Minibinder edits against a bacterial thiol:disulfide interchange protein

A tryptophan stands on a loop just ahead of the Cys-Gly-Pro-Cys motif in the target, a bacterial thiol:disulfide interchange protein. The binding site ran from this loop across neighbouring helices, and the binder was a helical miniprotein of 63 residues. All structures and binding outcomes described here came from computational prediction, not measurement.

Target sequence: MVKKPLSDLESIQIKTSFVDLNNNKVDLTAFKGKRIVVNYWATWCGPCLKEMPGLKRAEEVLKKHNYTFILVSDETISKIATFKKVKNYDFTFLKSIESNETLGIYSLPTSYIFDEKGNKLETIIGTIAWDSEETINKLKTL

Starting binder: EELSEEELREFYDRHWEEFKEYFFTEEEEGEVSEEEREFFLEAFIEWYRRAPEEFRRMYRRLQ

Here is the predicted structure of the unmutated complex.
Amino acid sequence: MVKKPLSDLESIQIKTSFVDLNNNKVDLTAFKGKRIVVNYWATWCGPCLKEMPGLKRAEEVLKKHNYTFILVSDETISKIATFKKVKNYDFTFLKSIESNETLGIYSLPTSYIFDEKGNKLETIIGTIAWDSEETINKLKTL
Amino acid sequence: EELSEEELREFYDRHWEEFKEYFFTEEEEGEVSEEEREFFLEAFIEWYRRAPEEFRRMYRRLQ
């Protein structure tokens, strides 16, 4: 009997641990059943910060379409938490324990979109207009 | 040529209006508190450490 291959989401989970801002381990596979946007960012990444208002508006629209957005940084919990406080964003923020470079992520922002089974639908390198009608309609129909 | 944290601070302060636009959107460009400005100085220094080639291209452009 052939072993079932790992989903793309499970493959990411093997490469790094994720923790929330209270340092509790977070298992991304617990989000299966939902569509997932995983956005890699950093406090020092101006383009990342510039797209966040649109990303937030997209999240608000798409939560009614079974989406969850997760913003991941390899920075310290203290820096991520301070950023969240300073900018007053209520996204789900996680820390990746492994560095972005170790994971092969060399450009920020980079976003991955996973279907309800944890298979990757798309990789987006660089900024996009997350809240444009075109982007929202595409994300609804992937 | 390595830049010290003091040199990075001076460069950040000299070009603050430009870096304010880099770290804040137009939707956020009201008054930036001293706490916010100091937090993003730390991010600015981290930018230098994490992406020195990108940083130096920007640095040369603003000289």

Each trial edited the incumbent, the best binder so far, and was compared with it.

Trial 1. With F24A, T25L and R50K, computed binding went up. In the loop after the binder's first helix, F24 had rested on target K87 and made a backbone hydrogen bond to target K50. The smaller A24 lay against target L49 and K50 and bonded to K87 instead, while position 25 moved from target K50 and P53 to K87. Binder K50 kept the arginine's contact with target W44 but not its salt bridge to D74. The loop may have seated better, despite polar contacts lost at binder E21, F23 and E27. This became the incumbent.

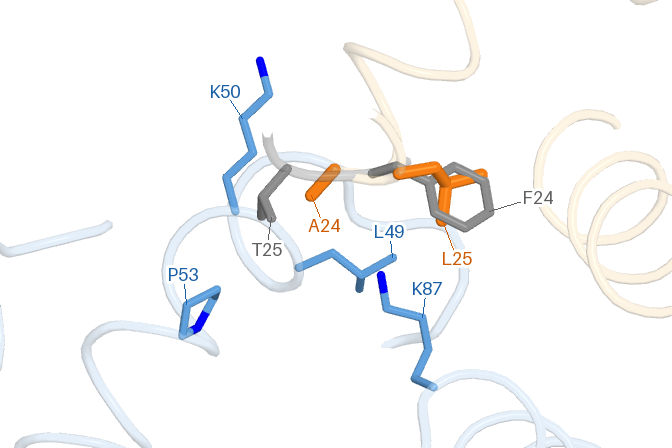
F24A and T25L with target L49, K50, P53 and K87, with old side chains in gray, new ones in orange and target residues in blue. The close-ups each come from a single predicted structure, whose polar contacts are dashed; a bond that most other predictions lack is treated as absent in the text.

Trial 2. F23N, A43Q and W47Y were computed to be strongly unfavorable. Binder F23, in the first helix, had packed against target W44 and L49, whereas N23 only grazed T43 and L49. In the second helix, Q43 gained a hydrogen bond to target T43, but neither it nor Y47 kept the earlier contact with W44. Uncovering that large ring probably cost more than the bond returned.

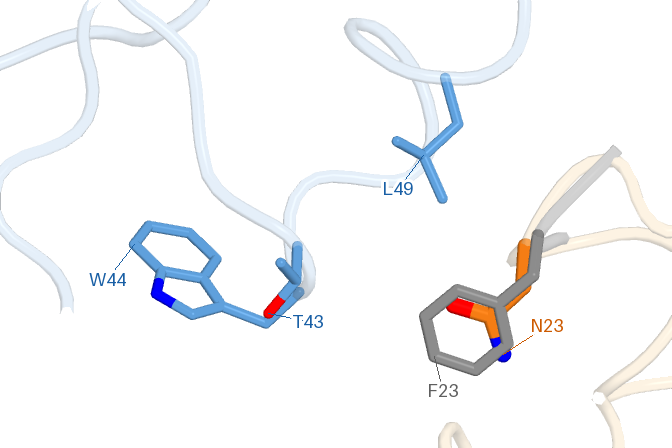
F23N with target T43, W44 and L49.

Trial 3. E35Y and E46Q, both in the second helix, left computed binding essentially unchanged. Y35 gave up a salt bridge to target K85, kept V86 and added T82, perhaps an even trade. Q46 lay on target W44 as the glutamate had. The incumbent stayed.

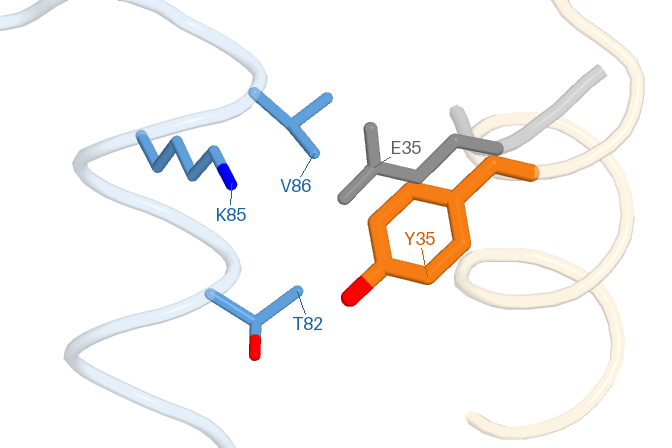
E35Y with target T82, K85 and V86.

Trial 4. After F23Y and L25M, computed binding went down sharply. Y23 kept target L49 and gained a backbone hydrogen bond to K87, but left W44. M25 reached target Y89 as well as K87. Binder Y22 lost its bond to target G46 and its contact with P47, so the added hydroxyl may have displaced the end of the first helix.

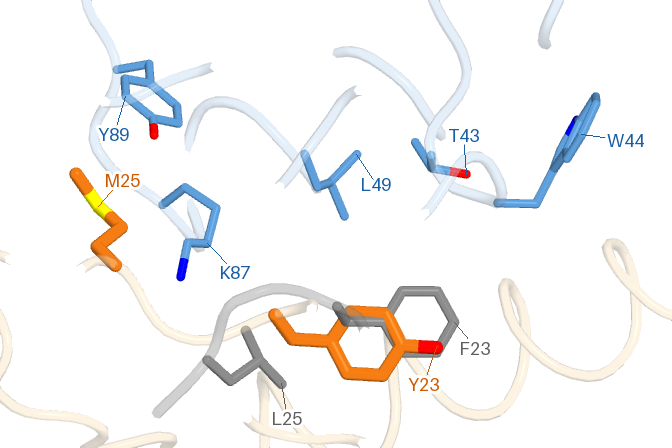
F23Y and L25M with target T43, W44, L49, K87 and Y89.

Trial 5. F39W with A43H was computed to be highly unfavorable. Binder F39 had nestled among target T43, K79, T82 and F83, with A43 against target W44. Both replacements were larger and may have crowded the interface, but the variant had no reliable pose in which to check this.

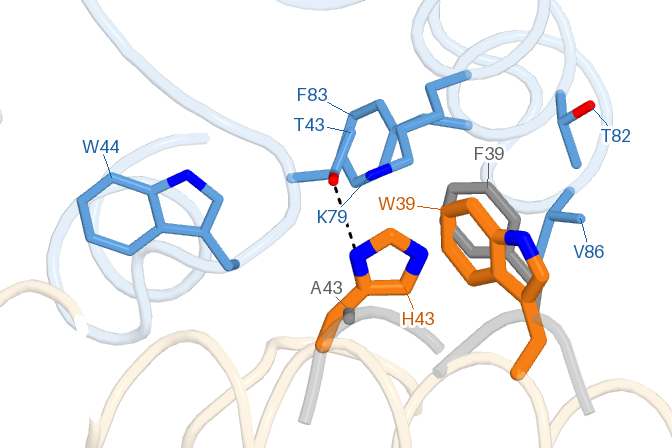
F39W and A43H with target T43, W44, K79, T82, F83 and V86.

Trial 6. E21R, A24L and E36D brought a large drop in computed binding. R21 lost a faint contact with target K50, and D36 stayed on target V86. L24 kept the backbone bond to target K87 but not the alanine's packing against L49 and K50, while binder F23 left target W44. Leucine may have been too bulky for that seat.

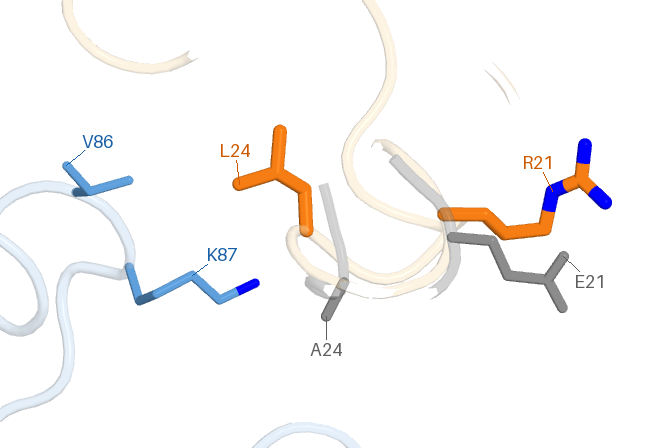
A24L and E21R with target V86 and K87, the old binder laid onto the new pose.

Trial 7. Y22F, F23Y and F39M were computed to be very unfavorable. Binder Y22 had covered target G46 and P47 and hydrogen-bonded to the backbone of W44 and G46, which a phenylalanine side chain cannot do. However, two other aromatic contacts changed with it, and no dependable pose emerged to separate the effects.

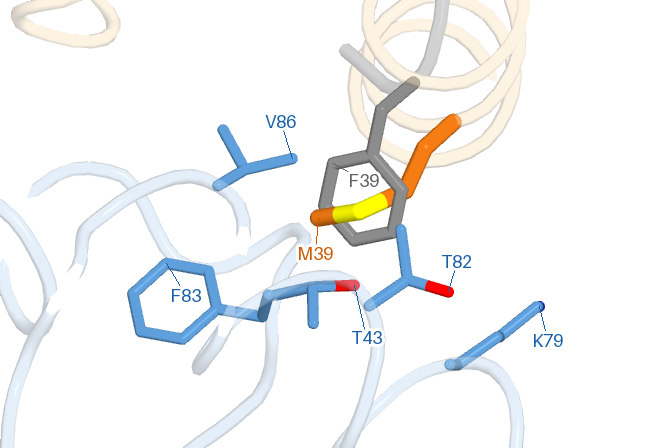
F39M with target T43, K79, T82, F83 and V86.

Trial 8. E21K and E28L made computed binding go up. K21 only brushed target K50, as the glutamate had. In the loop, L28 replaced a salt bridge to target K87 with packing against V86 and K87, plausibly because leucine suited the valine and the lysine's hydrocarbon stem. Binder F23 regained its backbone bond to target K87 and A43 reached target T43, although L25, E35 and F40 each lost a contact. Both edits were carried into the new incumbent.

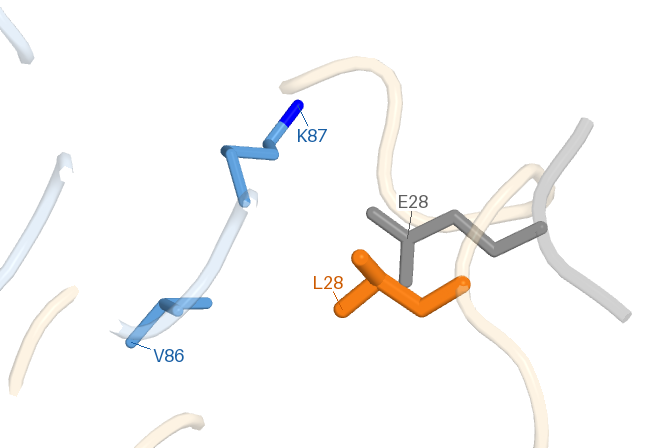
E28L with target V86 and K87.

Trial 9. For K21Q with F39S, computed binding went down steeply. Binder K21 had hardly touched the target, whereas F39 had spanned target T43, K79, T82 and F83. A small polar serine seemed unlikely to fill that space, though the pose was too uncertain to confirm it.

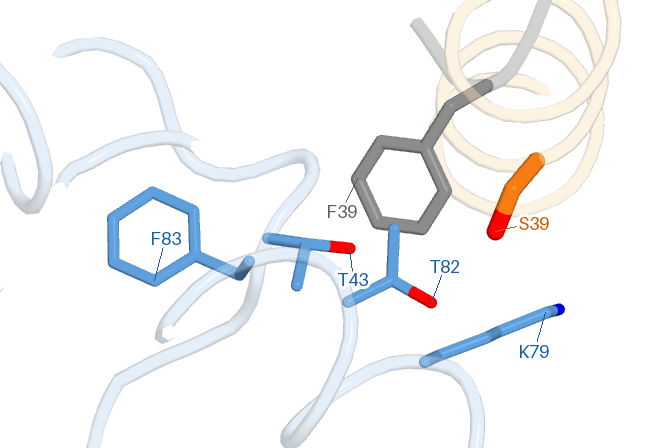
F39S with target T43, K79, T82 and F83.

Trial 10. E7D, L8I and E36A were computed to be unfavorable. Positions 7 and 8, in the first helix, had no lasting target contact before or after, and A36 still met target V86. Binder Y22 slipped off target P47, but L25 and E35 regained contacts, so the interface did not clearly explain the decline.

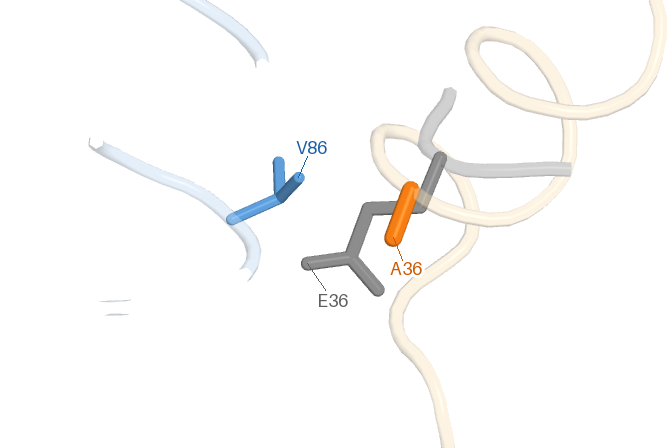
E36A with target V86.

Trial 11. The pair E46D and R57E was computed to be neutral. D46 stayed on target W44 and formed a salt bridge with K79, but also came near the like-charged E75, which may have cancelled the gain. Position 57, in the third helix, remained clear of the target. Neither edit was kept.

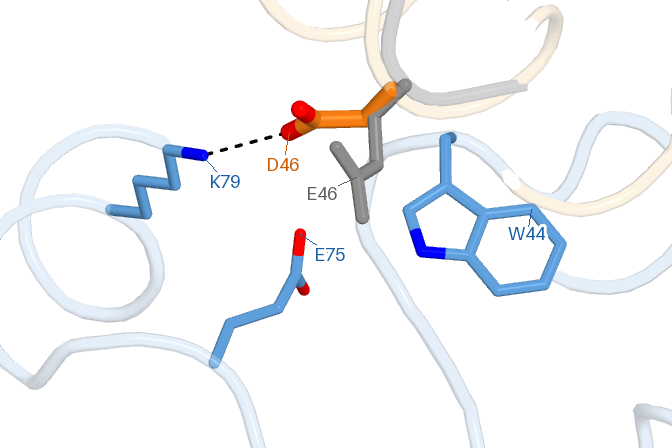
E46D with target W44, E75 and K79.

Trial 12. With F19M in the first helix and E34P in the second, computed binding held level. Neither position engaged the target in either form, and the incumbent stood.

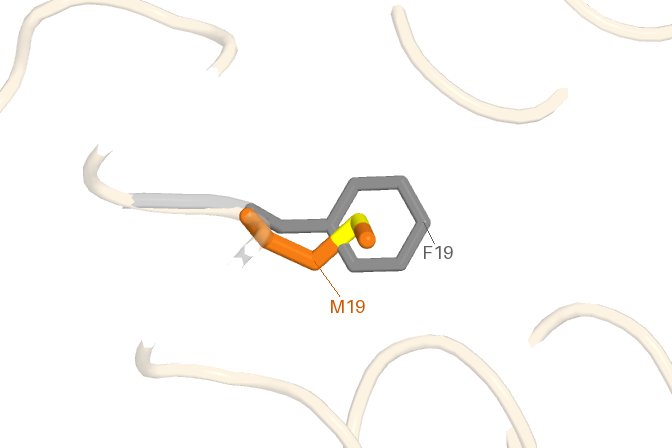
F19M, with no target residue close enough to be drawn.

Trial 13. E26D, I45M and E54A made no appreciable difference to computed binding. They lay in the loop, second helix and third helix respectively, all without a persistent target contact before or after, and were not carried forward.

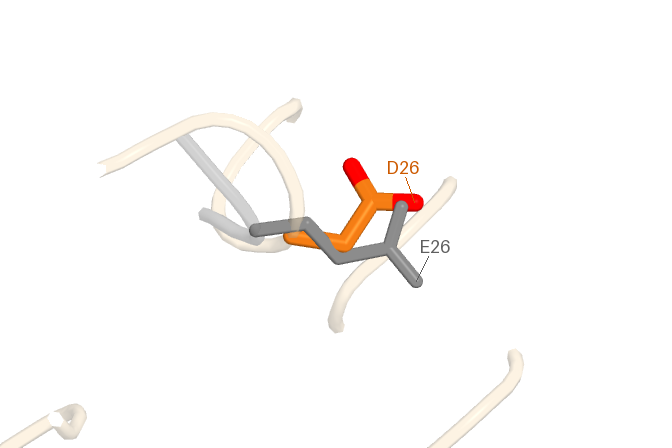
E26D, with no target residue near enough to appear.

Trial 14. Y22L, F39V and K50W were computed to be strongly unfavorable. The edits removed the hydroxyl near the target's W44 and G46 backbone, shrank the side chain facing target F83, and put a bulky ring where binder K50 had lain on W44. No trustworthy pose resulted. Every substitution at binder F39 had now coincided with that result, though none was made alone.

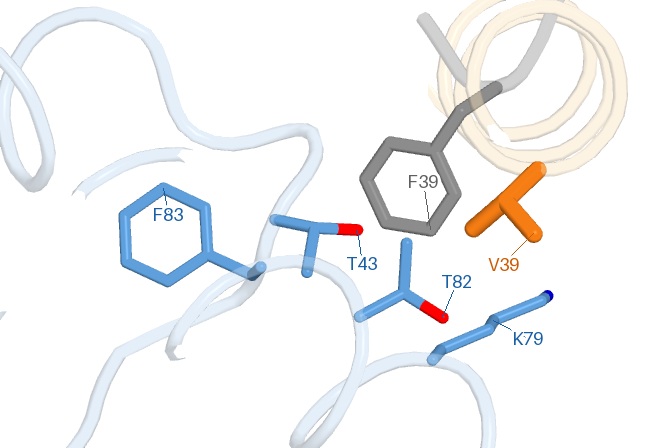
F39V with target T43, K79, T82 and F83.

Trial 15. Under E36P, F40W and K50E, computed binding went far down. Binder E36 had touched target V86, F40 had packed against F83 and V86, and binder K50 had rested on W44. Proline could have distorted the second helix, or tryptophan overfilled its site, but the variant could not be placed with confidence.

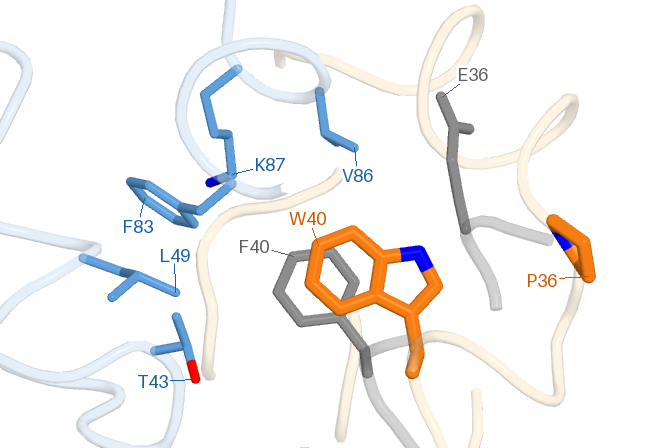
F40W and E36P with target T43, L49, F83, V86 and K87, the variant laid onto the earlier design's pose.

Trial 16. F23L, E27M and L28M were computed to be heavily unfavorable. L23 retained only target L49, losing W44 and the backbone bond to K87. M27 lost a marginal contact with target P53, and M28 left V86 and K87. Binder Y22 also lost both hydrogen bonds. Like asparagine and tyrosine before it, leucine at position 23 missed target W44, suggesting a specific fit for phenylalanine.

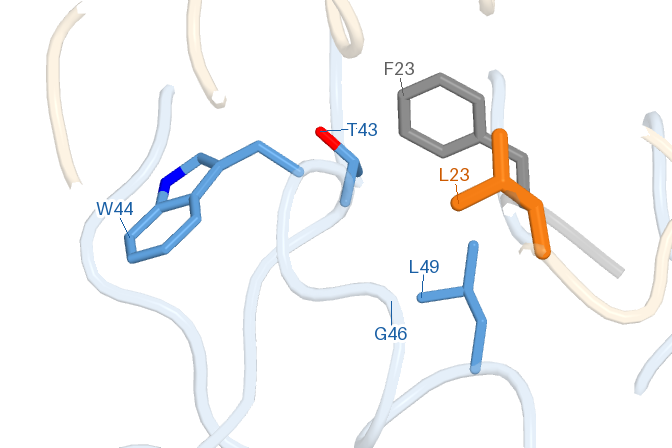
F23L with target T43, W44, G46 and L49.

Trial 17. With K21D, L28Y and E36Y, computed binding went down. D21 gained a salt bridge and a backbone hydrogen bond to target K50, and Y36 stayed on V86. Y28, like the earlier methionine, failed to hold the leucine's contacts with target V86 and K87, a loss that may have outweighed the polar gains.

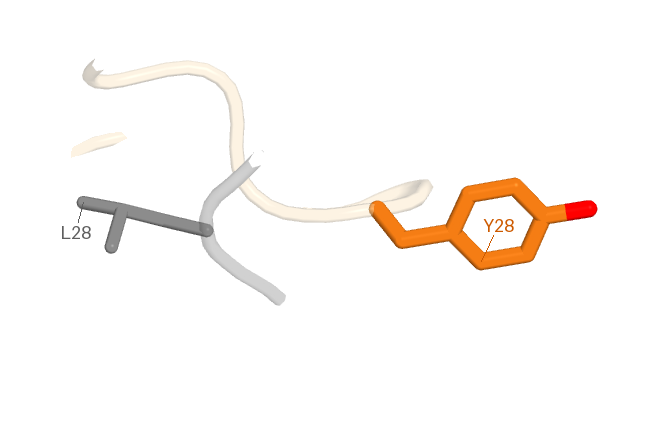
L28Y, the old binder laid onto the new pose, with no target residue close enough to be drawn.

Trial 18. E31P and E46D left computed binding about where it was. Loop position 31 stayed out of contact. D46 again lay on target W44, attracted by K79 and close to the repelling E75. The incumbent was retained.

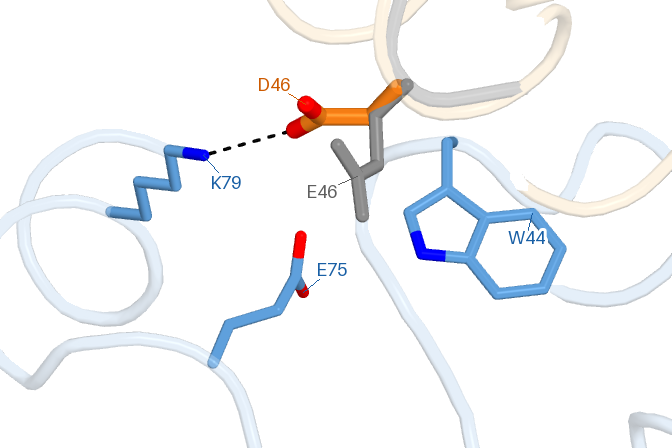
E46D with target W44, E75 and K79.

The best design came from trial 8 and carried E21K, F24A, T25L, E28L and R50K. Its computed binding was better than the starting binder's, and its interface was predicted with confidence.

Final binder: EELSEEELREFYDRHWEEFKKYFALEELEGEVSEEEREFFLEAFIEWYRKAPEEFRRMYRRLQ

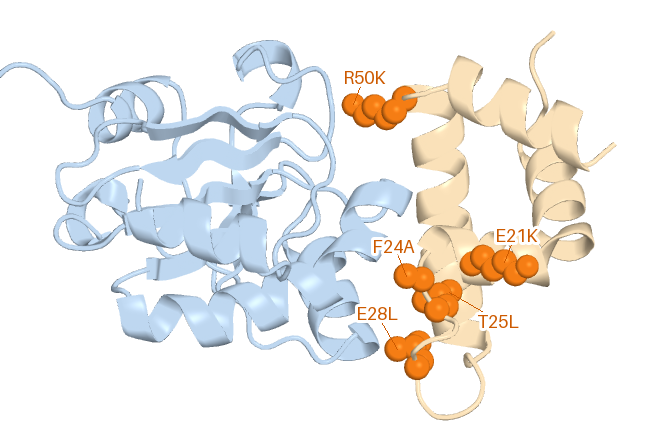
The final complex, with the target in pale blue, the binder in pale orange and side chains that differ from the start as orange spheres.

The predictions favored a binder that surrounded target W44, here with F23, A43, E46, W47 and K50. They also favored tyrosine at binder position 22, bonding to the target's W44 and G46 backbone, and phenylalanines at 23, 39 and 40, which between them met target W44, L49, T43 and F83. In the binder's loop, the preferred designs had a small residue at 24 against target L49 and K50, and leucine at 28 against V86 and K87. Because edits came in groups, these individual preferences remained inferences.

The predictions argued against replacing those aromatics, even with close relatives, against adding bulk at binder positions 24 or 43, and against trading nonpolar packing for new polar contacts. Every variant that changed binder E36 also fared worse, for unclear reasons. Position 46 accepted glutamine or aspartate, and most edits away from the interface left predicted binding unchanged.